Client: My target is a bacterial nucleoside 2-deoxyribosyltransferase: MGGLSRPEKSVYLAGAIERAPDGGATWRSRVQALLTQLGFSVFNPCIEEFEVLDAEEKKHFRQWKTENPERFQKAIRKILDRDLHHLMHHTALIVCYFDRYAMEGAGTAGELTLAYWAGIPVYLVLGIPRADVPSWILGCATRIFEDFTSLEEAFREHCRNGQVSAMVAGGGHGL

The starting minibinder is: MLSFKELEKIVEAILRILEEYGDKMPPEVLIELLSIALALEYMMYRAMDGDDDEERFERLYRRVQRWMRRLARR

The two are predicted to dock like this:
């Protein structure tokens, strides 16, 4: 299975990065802080990017998209490899914020499709009206939440029932 | 809109508050402060320009991560 060790399974925070004005950092930072306090391990693709790219890539890779496509592809593949590897091997659950920016890009849909195929639960938070969400995206979801308040209460309720370790352990089973 | 230096000042202020009072704060207050710090750190990352900014970012990043580990223990 790719030769990876079996570290603690985590909650993967999916949603727009490139297209979002704040990179999706505001919602991810809130969810990360809450889930961390509740005892979950969290994978935040925005924040982990800093540790993957070298200094030159961090400085220039976004401009390479148009100015040096070969170097851009090499850099973005480091991010893809890290993120998709974590998704497929270390993720117990995806929390996905699906807003208009996520709809404009391809990355979020790809991640949700892989999760659905792999049997990884998808908790989908709607950032646009349900009627506007593509059928494919709704089909990938395990649970759908109309807002972050509902999502956060679901996690808090789960913890009150003594199932925090079971959710993470269930995804990581015996780890 | 905010520059790297403006973002840095805000994150440093949050870290000073945490370093002085954080061990006494309820988890709810820590969640709020660290949520803000994490979001601003990402904005700092996106605003970086040059090696000096990267070194300054890395030091703040490590300080925020130390507090995230403390939050996990609460």
């Amino acid at each position: 299975m790719g030769g990876l060790s079996r570290p603690e399974k985590s909650v993967y925070l999916a949603g727009a990065i490139e297209r979002a004005p704040d990179g999706g950092a505001t919602w991810r930072s809130r969810v990360q802080a809450l889930l961390t306090q509740l005892g979950f391990s969290v994978f935040n693709p925005c924040i982990e990017e800093f540790e993957v790219l070298d200094a030159e890539e961090k400085k220039h890779f976004r401009q390479w998209k148009t100015e040096n496509p070969e170097r851009f592809q090499k850099a973005i593949r480091k991010i893809l490899d890290r993120d998709l590897h974590h998704l497929m091997h270390h993720t117990a659950l995806i929390v996905c914020y699906f807003d208009r920016y996520a709809m404009e890009g391809a990355g979020t849909a790809g991640e949700l499709t892989l999760a659905y195929w792999a049997g990884i639960p998808v908790y989908l938070v709607l950032g646009i009206p349900r009627a506007d969400v593509p059928s494919w995206i709704l089909g990938c979801a395990t649970r759908i939440f109309e807002d972050f308040t509902s999502l956060e209460e679901a996690f808090r309720e789960h913890c009150r029932n003594g199932q925090v370790s079971a959710m993470v352990a269930g995804g990581g089973h015996g780890l | 809109m905010l520059s790297f230096k403006e973002l840095e000042k805000i994150v440093e202020a949050i870290l000073r508050i945490l370093e002085e009072y954080g061990d006494k704060m309820p988890p709810e207050v820590l969640i709020e402060l660290l949520s803000i710090a994490l979001a601003l750190e990402y904005m700092m990352y996106r605003a970086m320009d040059g090696d000096d900014d990267e070194e300054r970012f890395e030091r703040l990043y490590r300080r925020v991560q130390r507090w995230m580990r403390r939050l996990a223990r609460r």

How does it sit?

Consultant: Its second and third helices lie against a mostly helical target surface, reaching from the target's Ala33 and Gln37 to its Phe50 and Lys58. All structures and binding effects here come from computation, not measurement.

Client: What does p.Pro27His/p.Arg46Leu do?

Consultant: Pro27 rests on target Gln37, and Arg46 lies against the like-charged target Arg62. The pair is predicted to destabilize the complex greatly. His27 hydrogen-bonds to Gln37, while Leu46 hardly reaches Arg62. Lost packing may outweigh the relieved repulsion, but either mutation could be responsible.

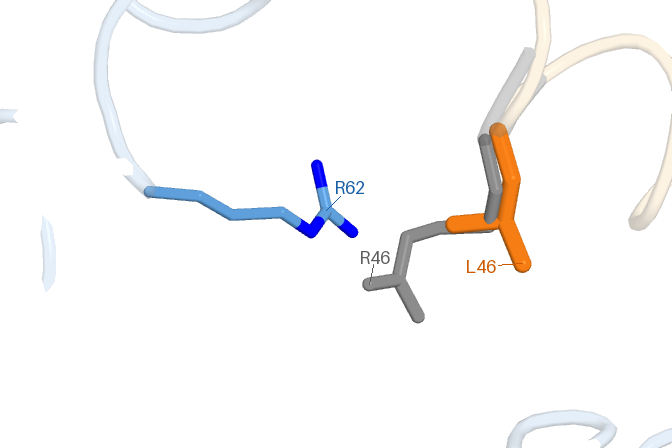
Position 46 in p.Arg46Leu near target Arg62, with the old side chain gray, the new orange and target residues blue. Only one of the repeated predictions is pictured each time, with dashes for its possible hydrogen bonds; the description keeps to bonds found in a majority of the models.

Client: And p.Ile31Tyr?

Consultant: Ile31 nestles against target Ala33, Leu34 and Gln37. The variant is expected to be a much weaker binder, with no reliable placement. A large ring probably cannot fit there.

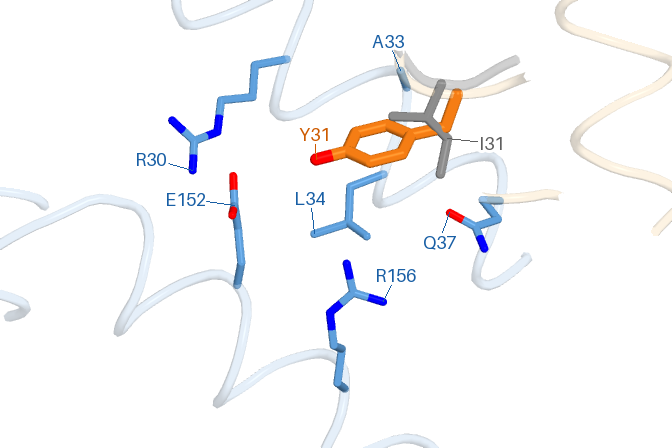
The p.Ile31Tyr site with target Ala33, Leu34 and Gln37.

Client: What about p.Ser35Thr/p.Phe57Leu?

Consultant: Ser35 touches target Arg30, and Phe57 meets target Phe50. The predicted effect is strongly negative. No trustworthy arrangement emerges, so crowding at 35 and lost aromatic contact at 57 are only possibilities.

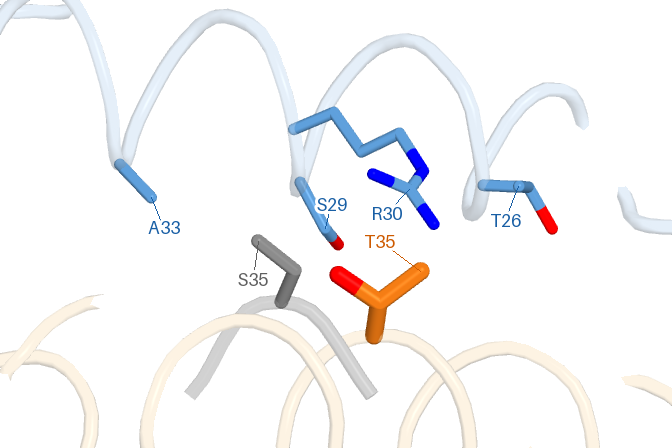
The p.Ser35Thr site with target Ser29 and Arg30.

Client: How does p.Tyr42Arg/p.Ala72Tyr fare?

Consultant: Tyr42 covers target Gly23, Ala25 and Cys46, while Ala72 grazes target Thr36. This design is predicted to bind far worse, and its placement is uncertain. Arginine may suit that uncharged patch poorly, though added bulk at 72 could also matter.

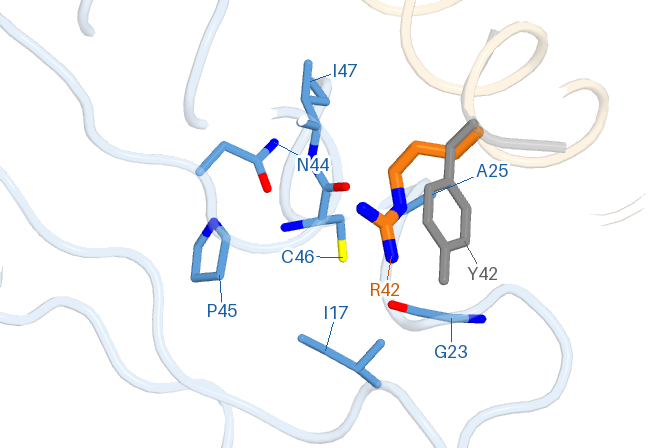
The p.Tyr42Arg variant overlaid on the earlier pose, with target Gly23, Ala25 and Cys46.

Client: And p.Glu58Met/p.Leu71Ser?

Consultant: Glu58 leans on target Phe50, and Leu71 on target Ala33 and Gln37. Together they are predicted to destabilize the complex. Met58 keeps its partner, but Ser71 loses Ala33, and binder Arg62 loses a salt bridge to target Glu51. Reduced hydrophobic packing may contribute.

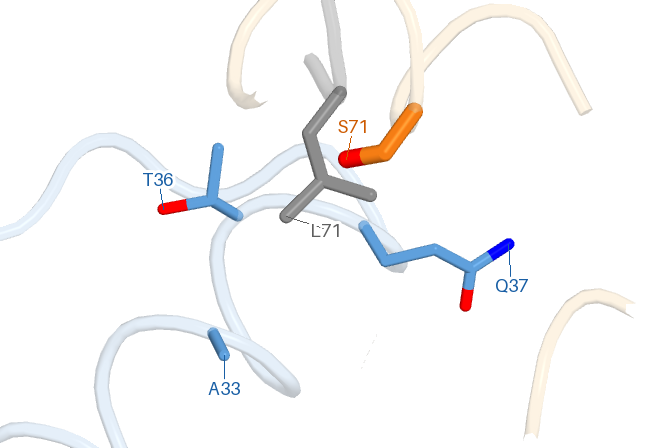
The p.Leu71Ser site with target Ala33, Thr36 and Gln37.

Client: What about p.Tyr42Thr alone?

Consultant: This removes the ring lying over target Gly23, Ala25 and Cys46. A weaker binder is expected. Thr42 reaches only the latter two, and although binder Arg46 now touches Gly23, threonine probably leaves the patch underfilled.

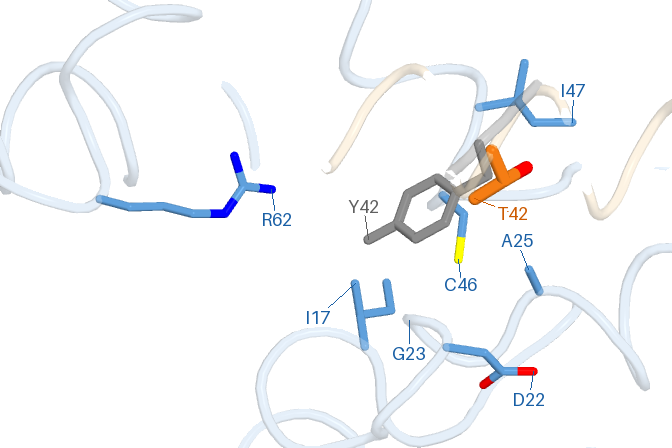
The p.Tyr42Thr site with target Gly23, Ala25 and Cys46.

Client: What happens with p.Ala39Asn/p.Met68Phe?

Consultant: Ala39's backbone hydrogen-bonds to target Ser29, and Met68 lies on target Gln32 and Thr36. The predicted effect is about neutral, so the starting sequence remains the working design. Asn39 adds contact with target Ala25 and a hydrogen bond to Thr26, and Phe68 reaches target Ala33. Losing the salt bridge to target Glu51 may offset these gains.

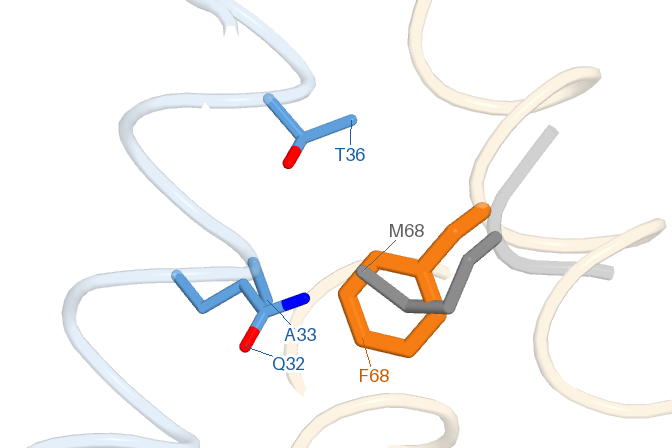
The p.Met68Phe site with target Gln32, Ala33 and Thr36.

Client: And p.Glu32Asp/p.Gly50Ser?

Consultant: Glu32 forms a salt bridge with target Arg30, and Gly50, in a loop, brushes target Lys59. The pair is predicted to stabilize the complex and enters the working design. Asp32 keeps the bridge, Ser50 has no lasting partner, and the bridge to target Glu51 disappears. These contacts don't explain the gain, though a shorter acid might sacrifice less flexibility.

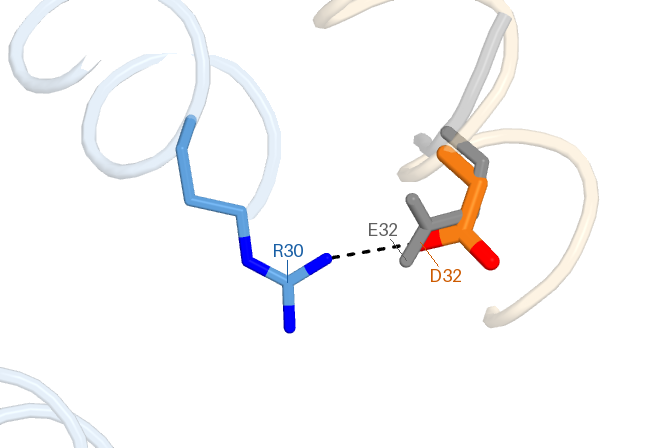
The p.Glu32Asp site with target Arg30.

Client: What does p.Met68Gly do?

Consultant: It strips the side chain from against target Gln32 and Thr36. The variant is predicted to bind much worse than the working design, without a dependable pose. Glycine offers little packing surface and may loosen the helix.

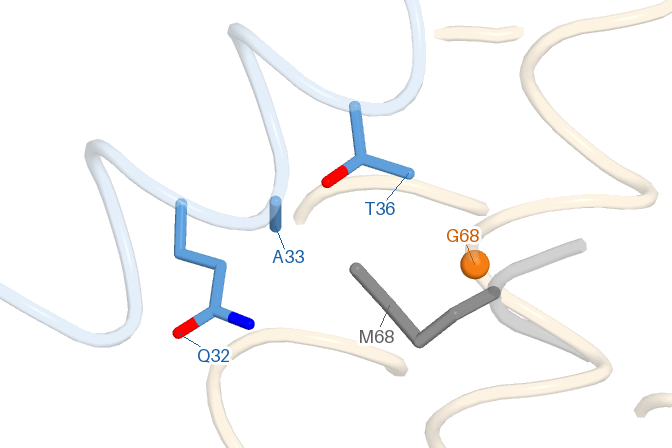
The p.Met68Gly site with target Gln32, Ala33 and Thr36.

Client: How about p.Tyr42Trp/p.Arg74Tyr?

Consultant: Tyr42 sits on target Gly23, Ala25 and Cys46, and the terminal Arg74 skims target Gln37. The predicted effect is sharply negative. Yet Trp42 keeps those partners, adds target Glu49 and hydrogen-bonds to the backbone of target Asp22, while Tyr74 remains peripheral. The contacts leave this loss unexplained.

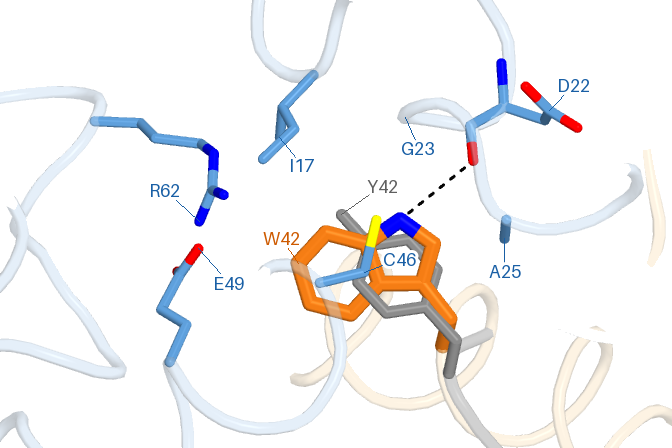
The p.Tyr42Trp site with target Asp22, Gly23, Ala25, Cys46 and Glu49.

Client: And p.Ser35His/p.Leu38Tyr?

Consultant: Ser35 starts out beside target Arg30, and Leu38 against target Ser29 and Gln32. Expect a far weaker binder, with no convincing placement. Either ring might crowd that target helix.

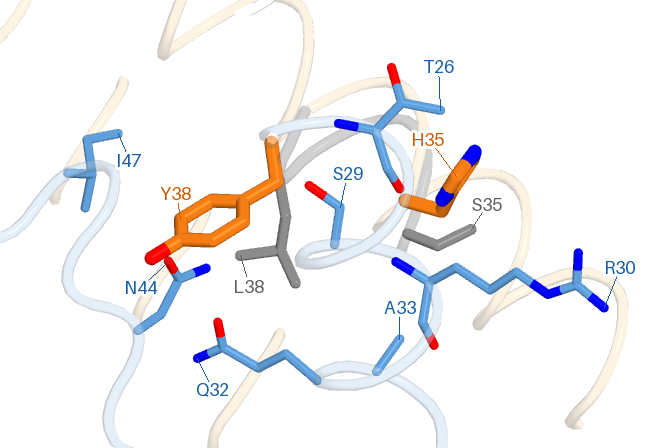
The p.Ser35His/p.Leu38Tyr sites with target Ser29, Arg30 and Gln32.

Client: What about p.Tyr45His/p.Leu71Asn?

Consultant: Tyr45 contacts target Ile47, Glu49 and Phe50, hydrogen-bonding to Glu49 and Phe50's backbone. Leu71 touches target Ala33 and Gln37. This round's design is predicted to bind worse. His45 keeps the packing without the hydrogen bonds, and Asn71 scarcely meets the target. Either loss could outweigh new packing by binder Leu30 and Leu34.

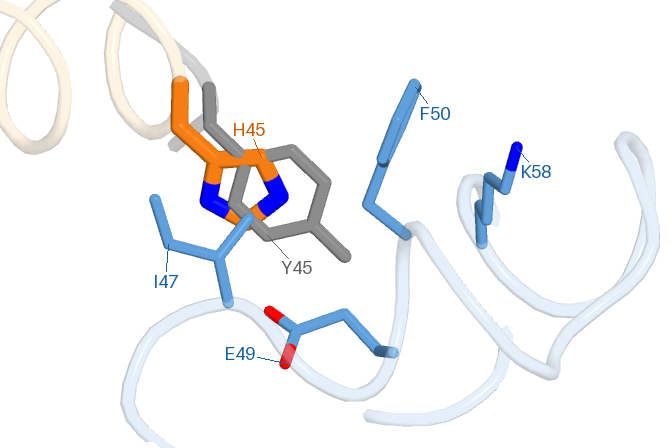
The p.Tyr45His site with target Ile47, Glu49 and Phe50.

Client: And p.Leu71Ser by itself?

Consultant: Here only the leucine against target Ala33 and Gln37 changes, and that is predicted to destabilize the complex severely. Ser71 only grazes target Thr36 and Gln37, and binder Pro27 loses Gln37. With all three replacement rounds unfavorable, position 71 seems to need hydrophobic bulk.

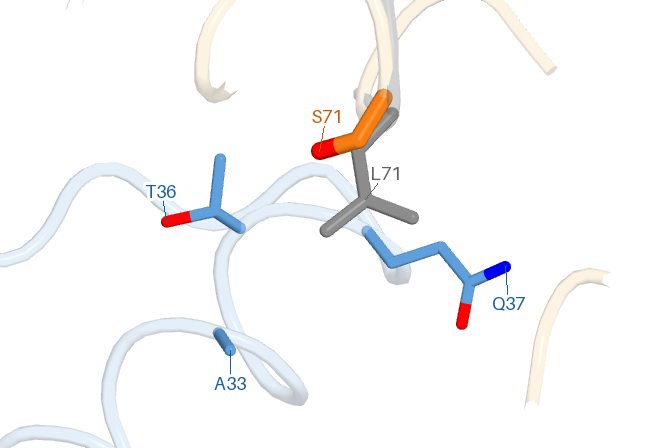
The p.Leu71Ser site with target Ala33, Thr36 and Gln37.

Client: What does p.Glu54Ile do?

Consultant: Glu54 makes a salt bridge with target Lys58. The variant is expected to be a stronger binder, and becomes the working design. Ile54 settles against target Ala55, Lys58 and Lys59, binder Met48 reaches Lys58, and the bridge to target Glu51 returns. Covering the lysines' hydrocarbon stems probably earns more than the original charge pair.

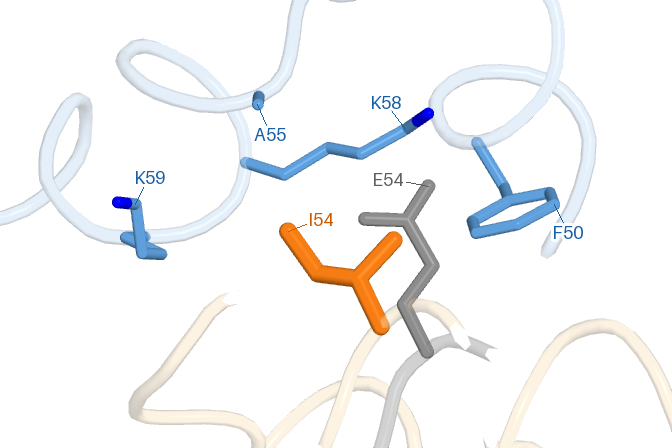
The p.Glu54Ile site with target Ala55, Lys58 and Lys59.

Client: And p.Pro27Val/p.Tyr61Lys?

Consultant: Pro27 touches target Gln37, while Tyr61 lies on target Ile47 and Phe50 and hydrogen-bonds to Glu51. The predicted effect is positive, and both are kept. Val27 retains Gln37, and Lys61 gives up the ring's packing but takes over the Glu51 salt bridge from binder Arg62. That pairing may help, though neither mutation is tested alone.

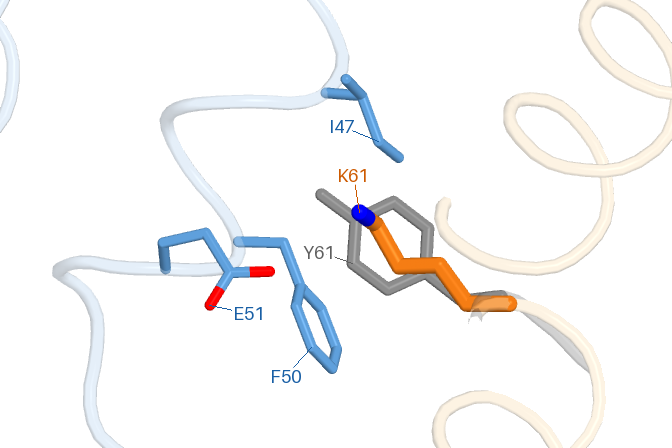
The p.Tyr61Lys site with target Ile47, Phe50 and Glu51.

Client: Which design is best overall?

Consultant: The one carrying p.Pro27Val/p.Glu32Asp/p.Gly50Ser/p.Glu54Ile/p.Tyr61Lys, which has a confidently modelled interface and is predicted to bind far better than the start: MLSFKELEKIVEAILRILEEYGDKMPVEVLIDLLSIALALEYMMYRAMDSDDDIERFERLKRRVQRWMRRLARR

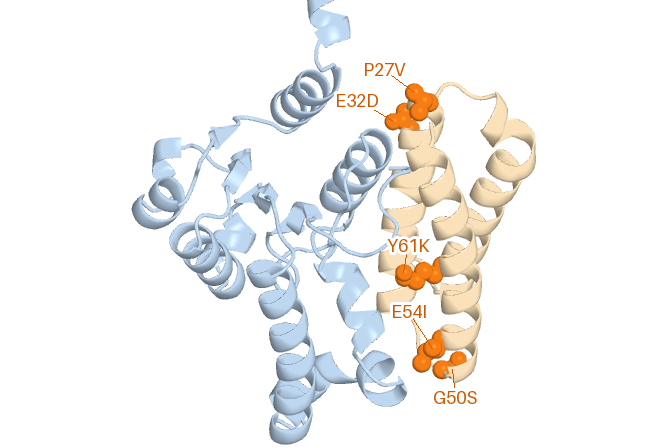
The final complex, with the target pale blue, the binder pale orange and changed side chains as orange spheres.

Client: So what does this target want?

Consultant: The predictions favor hydrophobic packing: Ile31 and Leu71 around target Ala33 and Gln37, Met68 or perhaps phenylalanine over target Gln32 and Thr36, Tyr42 across target Gly23, Ala25 and Cys46, and Ile54 against the target's lysines. Evidence from paired mutations also supports keeping Tyr45 and Phe57 near target Phe50, an acid at 32 facing target Arg30, and lysine at 61 facing target Glu51.

They disfavor a large ring at 31, glycine at 68, small polar residues at 42 or 71 and, less certainly, extra bulk at 35 or 38. Added contacts alone do not guarantee better predicted binding.